Mutating a nanobody against an autophagy-related protein

The target, an autophagy-related protein: MAKISFKMEHPLERRQAEAARIREKYPDRIPVIVERAEKSDIPDIDKKKYLVPADLTVGQFVYVVRKRIKLTPEKAIFIFIKNILPPTAAMMSAIYEENKDEDGFLYMTYSGENTFGSLIM

The starting nanobody, numbered sequentially along its chain: QVQLVESGGGLVQAGGSLRLSCAASGFTVSTNAMGWYRQAPGKQRELVAAIDSSGATAYADFVKGRFTISRGNAKNTVYLQMNSLSVEDTAVYYCATVVIPPGLGIGIMYWGQGTQVTVSS

Computed backbone of the complex, before any changes:
Amino acid sequence: MAKISFKMEHPLERRQAEAARIREKYPDRIPVIVERAEKSDIPDIDKKKYLVPADLTVGQFVYVVRKRIKLTPEKAIFIFIKNILPPTAAMMSAIYEENKDEDGFLYMTYSGENTFGSLIM
Amino acid sequence: QVQLVESGGGLVQAGGSLRLSCAASGFTVSTNAMGWYRQAPGKQRELVAAIDSSGATAYADFVKGRFTISRGNAKNTVYLQMNSLSVEDTAVYYCATVVIPPGLGIGIMYWGQGTQVTVSS
């Protein structure tokens, strides 16, 4: 069954206002939207919006995502930003500044399949 | 250790063709997703084409049927055949793969050094 994306649920103006509000109220946090890539057999996430500490690494945040979806230890996860898997040692703040959307959110997609993200849907 | 070495780039006139090669070592191309990306000066690196372990392929919209990704499993090599090249295709082309290191549970992206493609008008 298809899931409605954060961008489909919320108009651009609302997303822009929300991201701006978060950055103003929590300047040390990064507003991140996490969504499952297409109909993968990896568990869906129950919460899409995260306020991530700016000094967290990508690898540390992936661990948070694993725990949130209750992924078993033997299962692999693939995390994409604009069809690229970011380096795990990179700071989320650096990733945000380079990759934030026009609405002010950073969008991350996760999959249980090594398929290079949105090109294979 | 995972290594990717691109070759086959160069200078070509608009309308011309090039075939890029990506020799892989430290993993098997037939069991991993492989991708070609490109990066023009001042632009973000973008996915051009991908092929998964089943042989399924996908292409960015700007490819418009001009490029074909394939692999030579006996040579552990991935190819990008580029036809009908235009000036907008000028970029450094990178081969990439994702590998799951033992015990990590997260895909790690590996890149080659890149090969320059320059299309003259």

All structures and effects on binding described here are computed, not measured.

Problem. The binder's Ala33, in CDR1, rests against target Asn114 and Phe116. Its Val98, in CDR3, touches the same pair plus Phe78 and Leu85, and its backbone hydrogen-bonds to Asn114. What does Ala33Gln + Val98Tyr do?

Solution. The predicted effect is strongly negative, and the complex can no longer be modelled reliably. The larger side chains may crowd a closely fitting patch, though either could be responsible. The starting design remains the baseline.

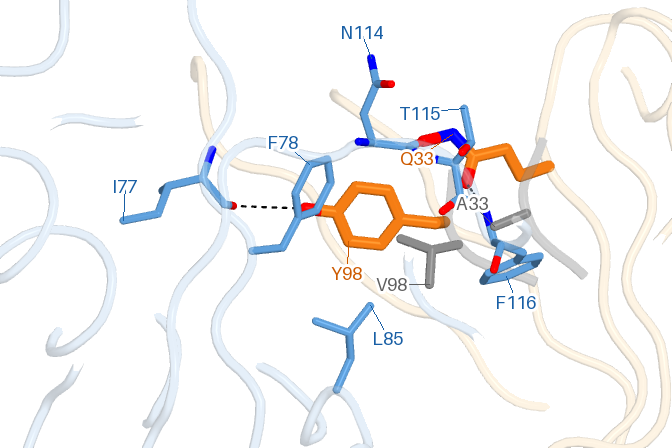
Val98Tyr + Ala33Gln, with old side chains in gray, new ones in orange and target residues, including Phe78, Asn114 and Phe116, in blue. Each close-up shows one of several predicted models, with close polar atoms joined by dashes; the text counts only contacts that most of the models share.

Problem. Tyr59 in CDR2 has no consistent target contact, while Gly107 in CDR3 forms a backbone-to-backbone hydrogen bond with target Ile77. How does Tyr59Lys + Gly107Ile fare?

Solution. It underperforms badly in silico, with no dependable binding geometry. A branched side chain at 107 could obstruct the backbone pairing, but an effect of Tyr59Lys cannot be excluded.

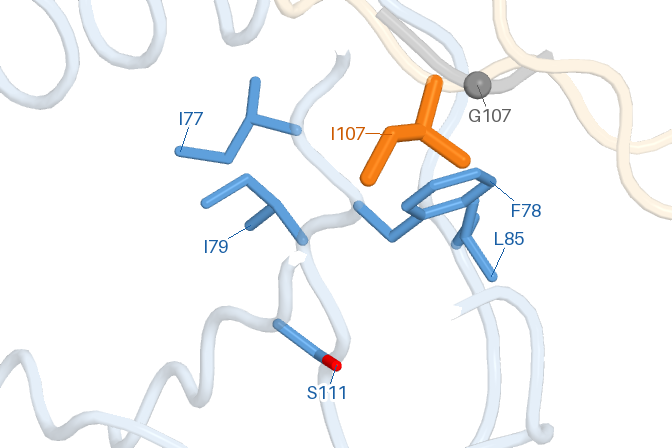
Gly107Ile, overlaid on the baseline pose beside target Ile77, Phe78 and Leu85.

Problem. In CDR3, Ile106 lies against target Val62, Ile77 and Thr88, and Met109 against target Ile84, Leu85 and Phe116. What follows from Ile106Gly + Met109Gln?

Solution. The variant is expected to be a much weaker binder, and its placement is uncertain. Removing one hydrophobic side chain and making another polar probably costs too much packing, though their shares cannot be separated here.

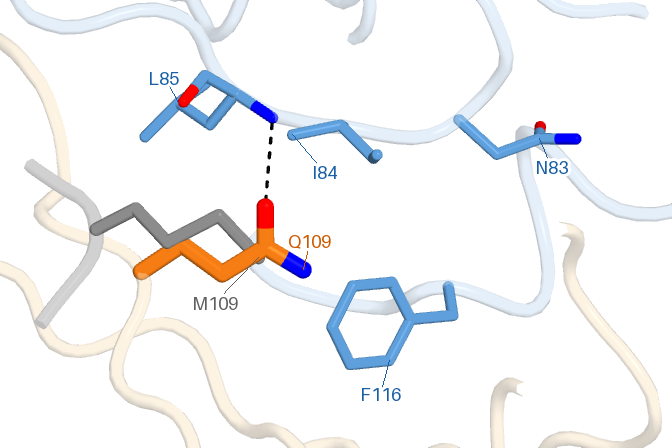
Met109Gln beside target Ile84, Leu85 and Phe116.

Problem. Gly35 in CDR1 only grazes target Phe116, and binder Gly107 pairs with the backbone of target Ile77. Does Gly35Leu + Gly107Val help or hurt?

Solution. It brings a large predicted loss and no trustworthy complex. One or both glycines may sit where there is little room for a side chain.

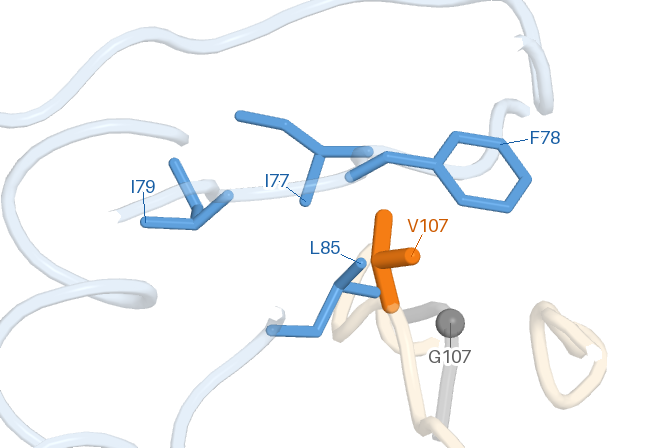
Gly107Val, overlaid on the baseline pose near target Ile77, Phe78 and Leu85.

Problem. Binder Gly35 sits at the fringe of target Phe116, while Ala50 in CDR2 presses against it. What is the effect of Gly35Met + Ala50Trp?

Solution. The variant is far inferior by the score and finds no convincing orientation. So much added bulk plausibly fills the space that the target's phenyl ring needs.

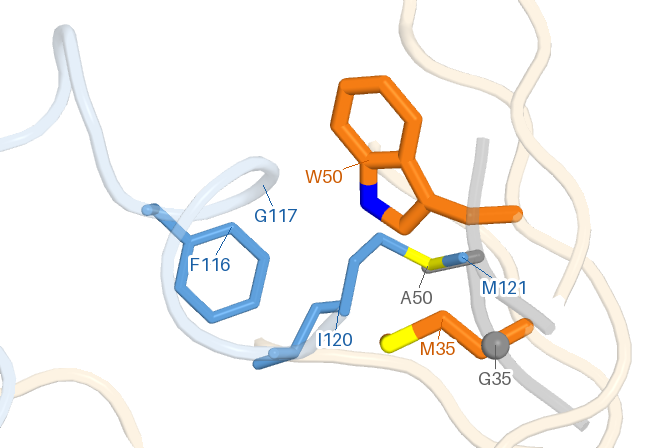
Ala50Trp + Gly35Met near target Phe116, Ile120 and Met121.

Problem. Binder Met109 contacts the hydrophobic target residues Ile84, Leu85 and Phe116. How does Met109Trp perform alone?

Solution. It underperforms severely in silico, leaving no reliable contacts to inspect. A broad, rigid indole probably cannot follow the contours that flexible methionine fits.

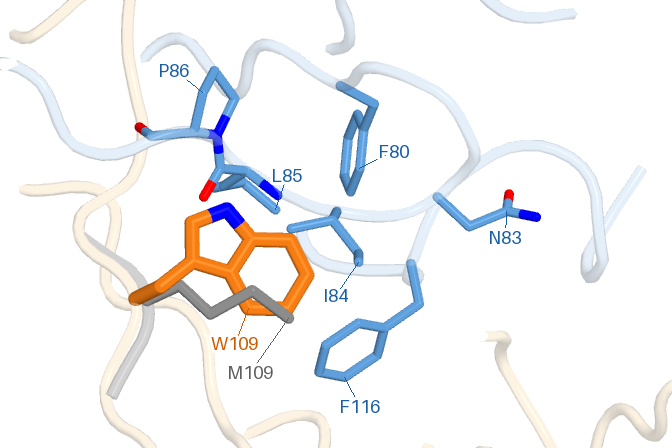
Met109Trp, overlaid on the baseline pose among target Ile84, Leu85 and Phe116.

Problem. Met109Tyr replaces the same methionine, facing target Ile84, Leu85 and Phe116, with a single ring bearing a hydroxyl. What happens?

Solution. The predicted effect is again strongly negative, with no settled binding mode. The two variants together suggest that large aromatic residues do not fit here.

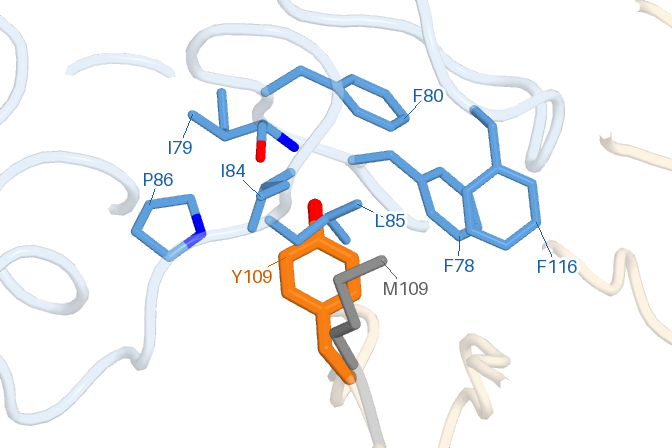
Met109Tyr, overlaid on the baseline pose near target Phe80, Ile84, Leu85 and Phe116.

Problem. In CDR3, Ile100 touches target Ala76 and Phe78, the Gly105 backbone hydrogen-bonds to target Arg66 and Ile77, and Met109 covers the patch around target Leu85. What does Ile100Thr + Gly105Glu + Met109Leu do?

Solution. A large predicted loss results, and the binder cannot be placed with confidence. Reduced hydrophobic surface at 100, a charge at 105 and branching at 109 are all possible causes.

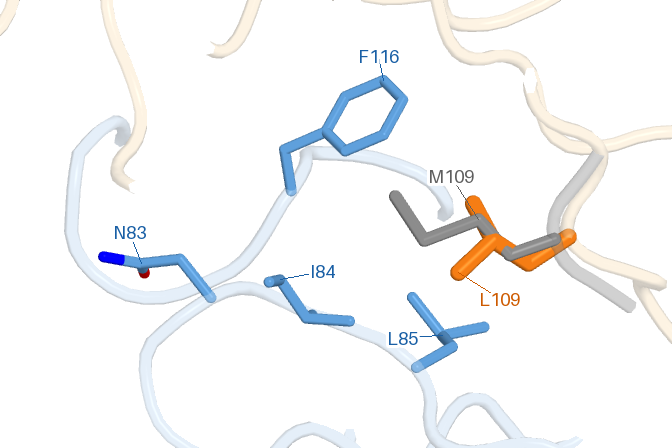
Met109Leu, overlaid on the baseline pose beside target Ile84, Leu85 and Phe116.

Problem. Pro101 in CDR3 makes no lasting contact with the target. How does Pro101Asp compare with the baseline?

Solution. It is expected to be a stronger binder and becomes the new baseline. Asp101 has no lasting target contact either, so contacts do not explain the gain. Removing proline's backbone constraint may let the loop settle more favorably.

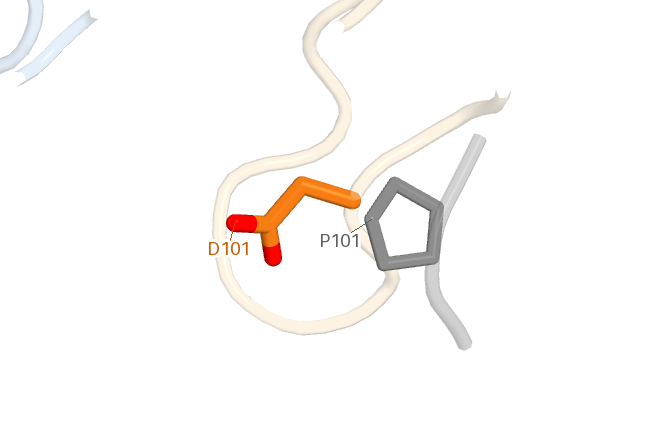
Pro101Asp, with no target residue near enough to be drawn.

Problem. In CDR3, Thr97 brushes target Phe116 and Ile108 brushes target Leu85. What comes of Thr97Lys + Ile108Phe?

Solution. The variant is far inferior by the score, and no credible complex emerges. Lysine may bring a charge into hydrophobic surroundings, or phenylalanine may crowd the loop.

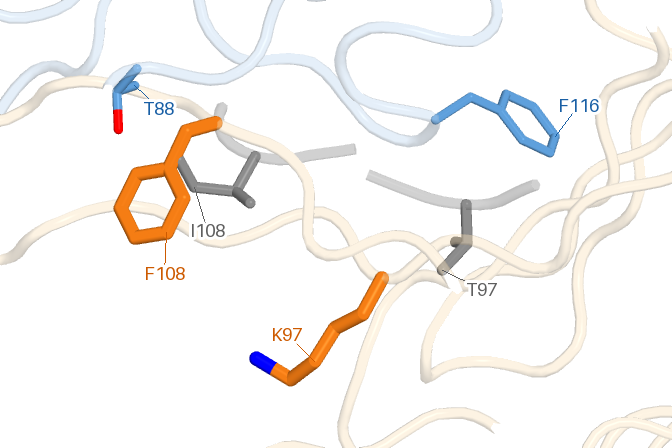
Ile108Phe + Thr97Lys with target Thr88 and Phe116.

Problem. Met34 in CDR1 and Ala96 in CDR3 each make only marginal contact with target Phe116. How does Met34Ile + Ala96Val fare?

Solution. The predicted effect is negative. Val96 now packs against that phenylalanine and Ile34 stays marginal, so the contacts do not account for the loss. The branched side chains might disturb the binder's own packing.

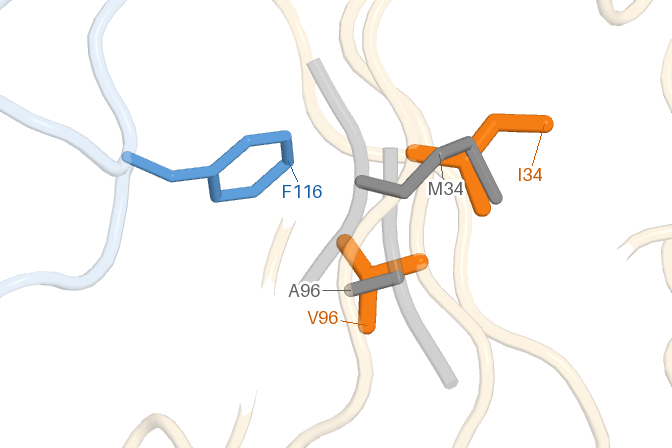
Ala96Val + Met34Ile beside target Phe116.

Problem. Binder Thr97 lightly touches target Phe116. What does Thr97Val, which exchanges a hydroxyl for a methyl group, do?

Solution. The predicted effect is about neutral, and the baseline keeps threonine. Val97 has no regular target contact, which suggests that neither the hydroxyl nor the light touch contributes much.

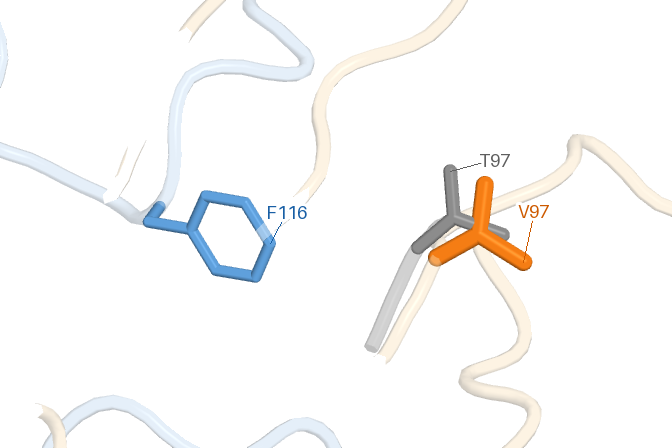
Thr97Val with target Phe116.

Problem. Ala58 in CDR2 leans on target Leu119, and binder Ile108 just reaches target Leu85. What is the result of Ala58Gly + Ile108Thr?

Solution. It roughly ties with the baseline in silico and is not kept. Gly58 only skims target Leu119 and Ile120, and Thr108 has no stable contact, while binder Ala50 and Asp52 gain packing against target Ile120. These changes may offset one another.

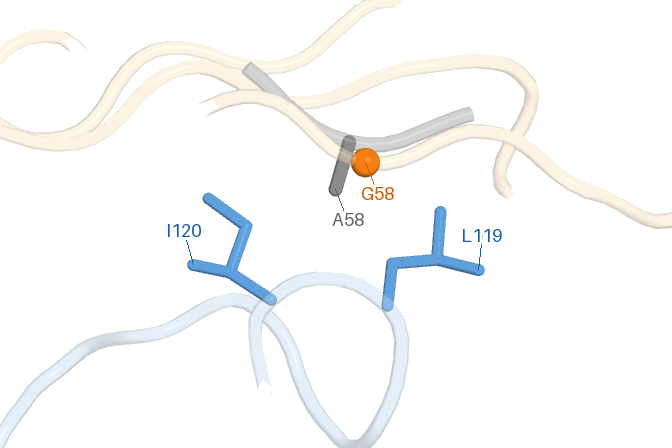
Ala58Gly beside target Leu119 and Ile120.

Problem. Binder Val98 sits against target Phe78, Leu85 and Phe116, and the backbone of binder Gly105 bonds to target Arg66 and Ile77. What does Val98Ala + Gly105Leu do?

Solution. It outperforms the baseline in silico, and both mutations are carried forward. Ala98 still contacts target Phe78 and Leu85, gives up Phe116 and makes a backbone hydrogen bond to Asn114. Leu105 loses the bond to target Arg66, keeps the Ile77 pairing and adds packing against the target's loop residues Glu74 and Ala76. A smaller residue at 98 may ease the fit while leucine covers fresh surface, but neither can be credited alone.

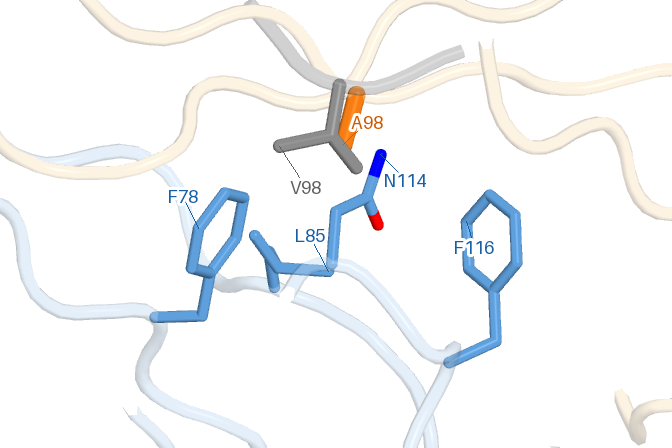
Val98Ala among target Phe78, Leu85, Asn114 and Phe116.

Problem. Binder Leu105 now lies across target Glu74 and Ala76 while pairing with the Ile77 backbone. How does Leu105Phe compare?

Solution. It is expected to be a weaker binder, so leucine stays. Phe105 retains target Glu74 and Ile77 and regains the backbone bond to Arg66, but loses Ala76. A flat ring seems to suit that small nonpolar spot less well than leucine does.

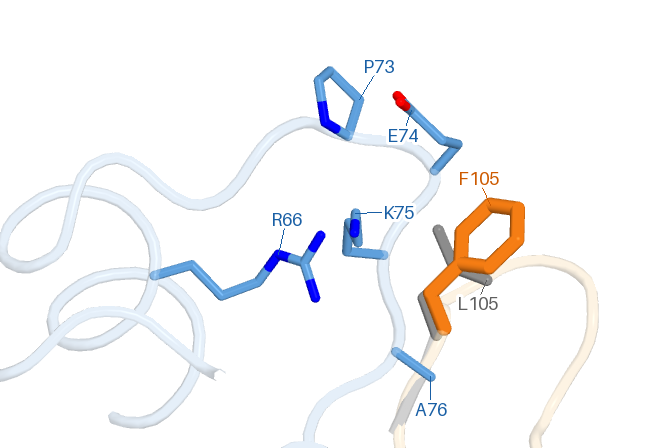
Leu105Phe near target Arg66, Glu74 and Ala76.

Problem. Binder Ala58 contacts target Leu119 and Ile120. In CDR3, Gly103 has no steady partner, and Met109 meets target Ile84, Leu85 and Phe116. What follows from Ala58Gly + Gly103Ser + Met109Gln?

Solution. The variant is about level by the score, and the baseline stands. Gly58 loosens its contacts and Ser103 gains none. Gln109 loses target Phe116 but still packs against Ile84 and Leu85, and it hydrogen-bonds to the Leu85 backbone. Elsewhere, binder Leu47 reaches target Phe116, and the backbone of binder Leu105 bonds to target Arg66.

Glutamine probably fits because it resembles methionine in length and flexibility. This points to Ile106Gly as the likelier cause of the loss with Ile106Gly + Met109Gln, although the baseline has since changed.

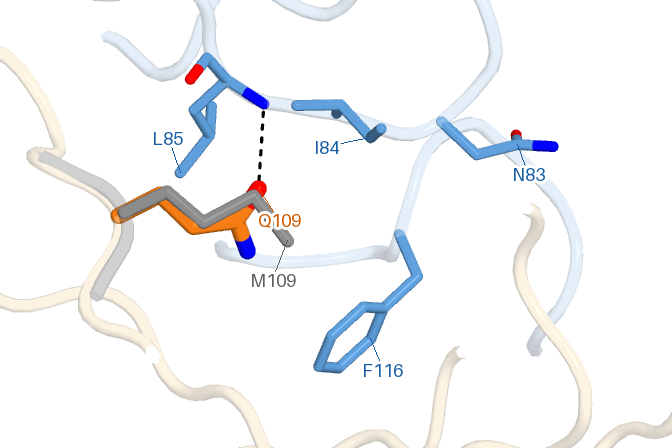
Met109Gln with target Asn83, Ile84, Leu85 and Phe116.

Problem. In CDR2, Ala50 touches target Phe116 and Ile120, and Ala58 touches target Leu119 and Ile120. Val99 in CDR3 has no persistent target contact. What does Ala50Pro + Ala58Gly + Val99Leu do?

Solution. There is a predicted gain, and all three mutations enter the baseline. Pro50 keeps alanine's contacts and adds target Leu119, Gly58 only grazes its former partners, and Leu99 still has none. The backbone of binder Leu105 also bonds to target Arg66. Proline's compact ring may fill this hydrophobic patch without crowding it. Ala58Gly also appears in two neutral variants, making it a less likely source of the gain, but no mutation is isolated.

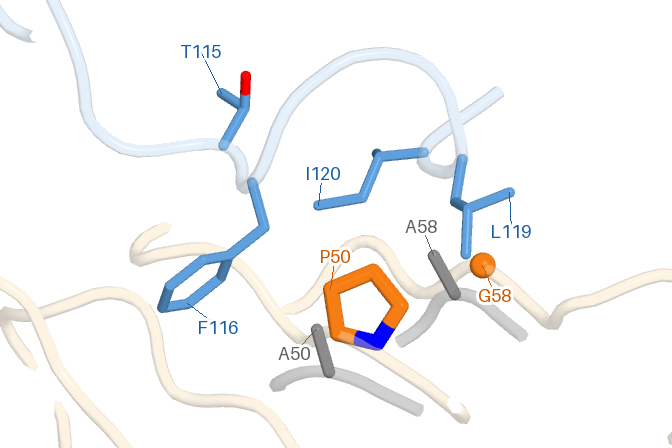
Ala50Pro + Ala58Gly beside target Phe116, Leu119 and Ile120.

Problem. Binder Thr97 has faint contact with target Asn114 and Phe116, while binder Met109 spans target Ile84, Leu85 and Phe116. How does Thr97Met + Met109Val fare?

Solution. The predicted effect is strongly negative. Met97 holds no target contact, Val109 keeps only target Leu85, and binder Ala98 loses its packing against target Phe78, Leu85 and Asn114. Valine is probably too short to span the patch, and the longer residue at 97 may displace its neighbor.

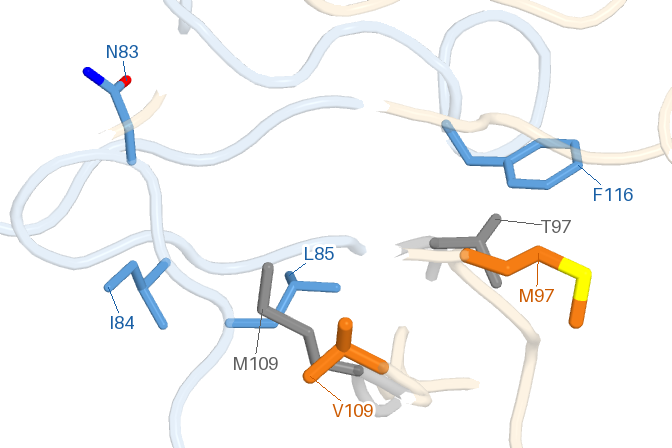
Met109Val + Thr97Met near target Ile84, Leu85 and Phe116.

The best design overall carries Ala50Pro + Ala58Gly + Val98Ala + Val99Leu + Pro101Asp + Gly105Leu. It is far superior to the start by the score, and its interface is predicted with confidence.

Its sequence: QVQLVESGGGLVQAGGSLRLSCAASGFTVSTNAMGWYRQAPGKQRELVAPIDSSGATGYADFVKGRFTISRGNAKNTVYLQMNSLSVEDTAVYYCATALIDPGLLIGIMYWGQGTQVTVSS

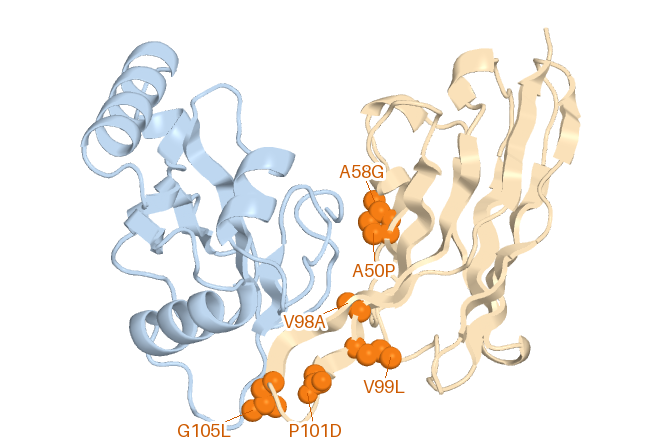
The whole final complex, with the target in pale blue, the binder in pale orange and side chains that differ from the start as orange spheres.

The predictions favor a binder whose CDR3 pairs with the target's strand at Ile77, through the backbones of binder residues 105 and 107, and surrounds that pairing with aliphatic side chains. Ile100 covers target Ala76 and Phe78, Leu105 covers target Glu74 and Ala76, and Ile106 covers target Val62 and Thr88. Binder position 109 appears to need a long, flexible side chain against target Ile84 and Leu85: methionine serves, and glutamine is tolerated in one combination. The framework supports this patch, with Tyr37 and Trp111 against target Ile84 and Tyr37 hydrogen-bonded to the backbone of target Asn83.

Along the target's loop from Asn114 to Ile120, the predictions favor compact binder residues such as Ala33, Pro50 and Ala98. Away from direct contact, they prefer aspartate to proline at binder position 101. They disfavor tryptophan or tyrosine at 109 and, less sharply, phenylalanine at 105. With less certainty, because those mutations come in combinations, they also argue against replacing binder Gly35 or Gly107, shortening Ile106 or Met109, and placing long or bulky side chains at 33, 50, 97 or 98.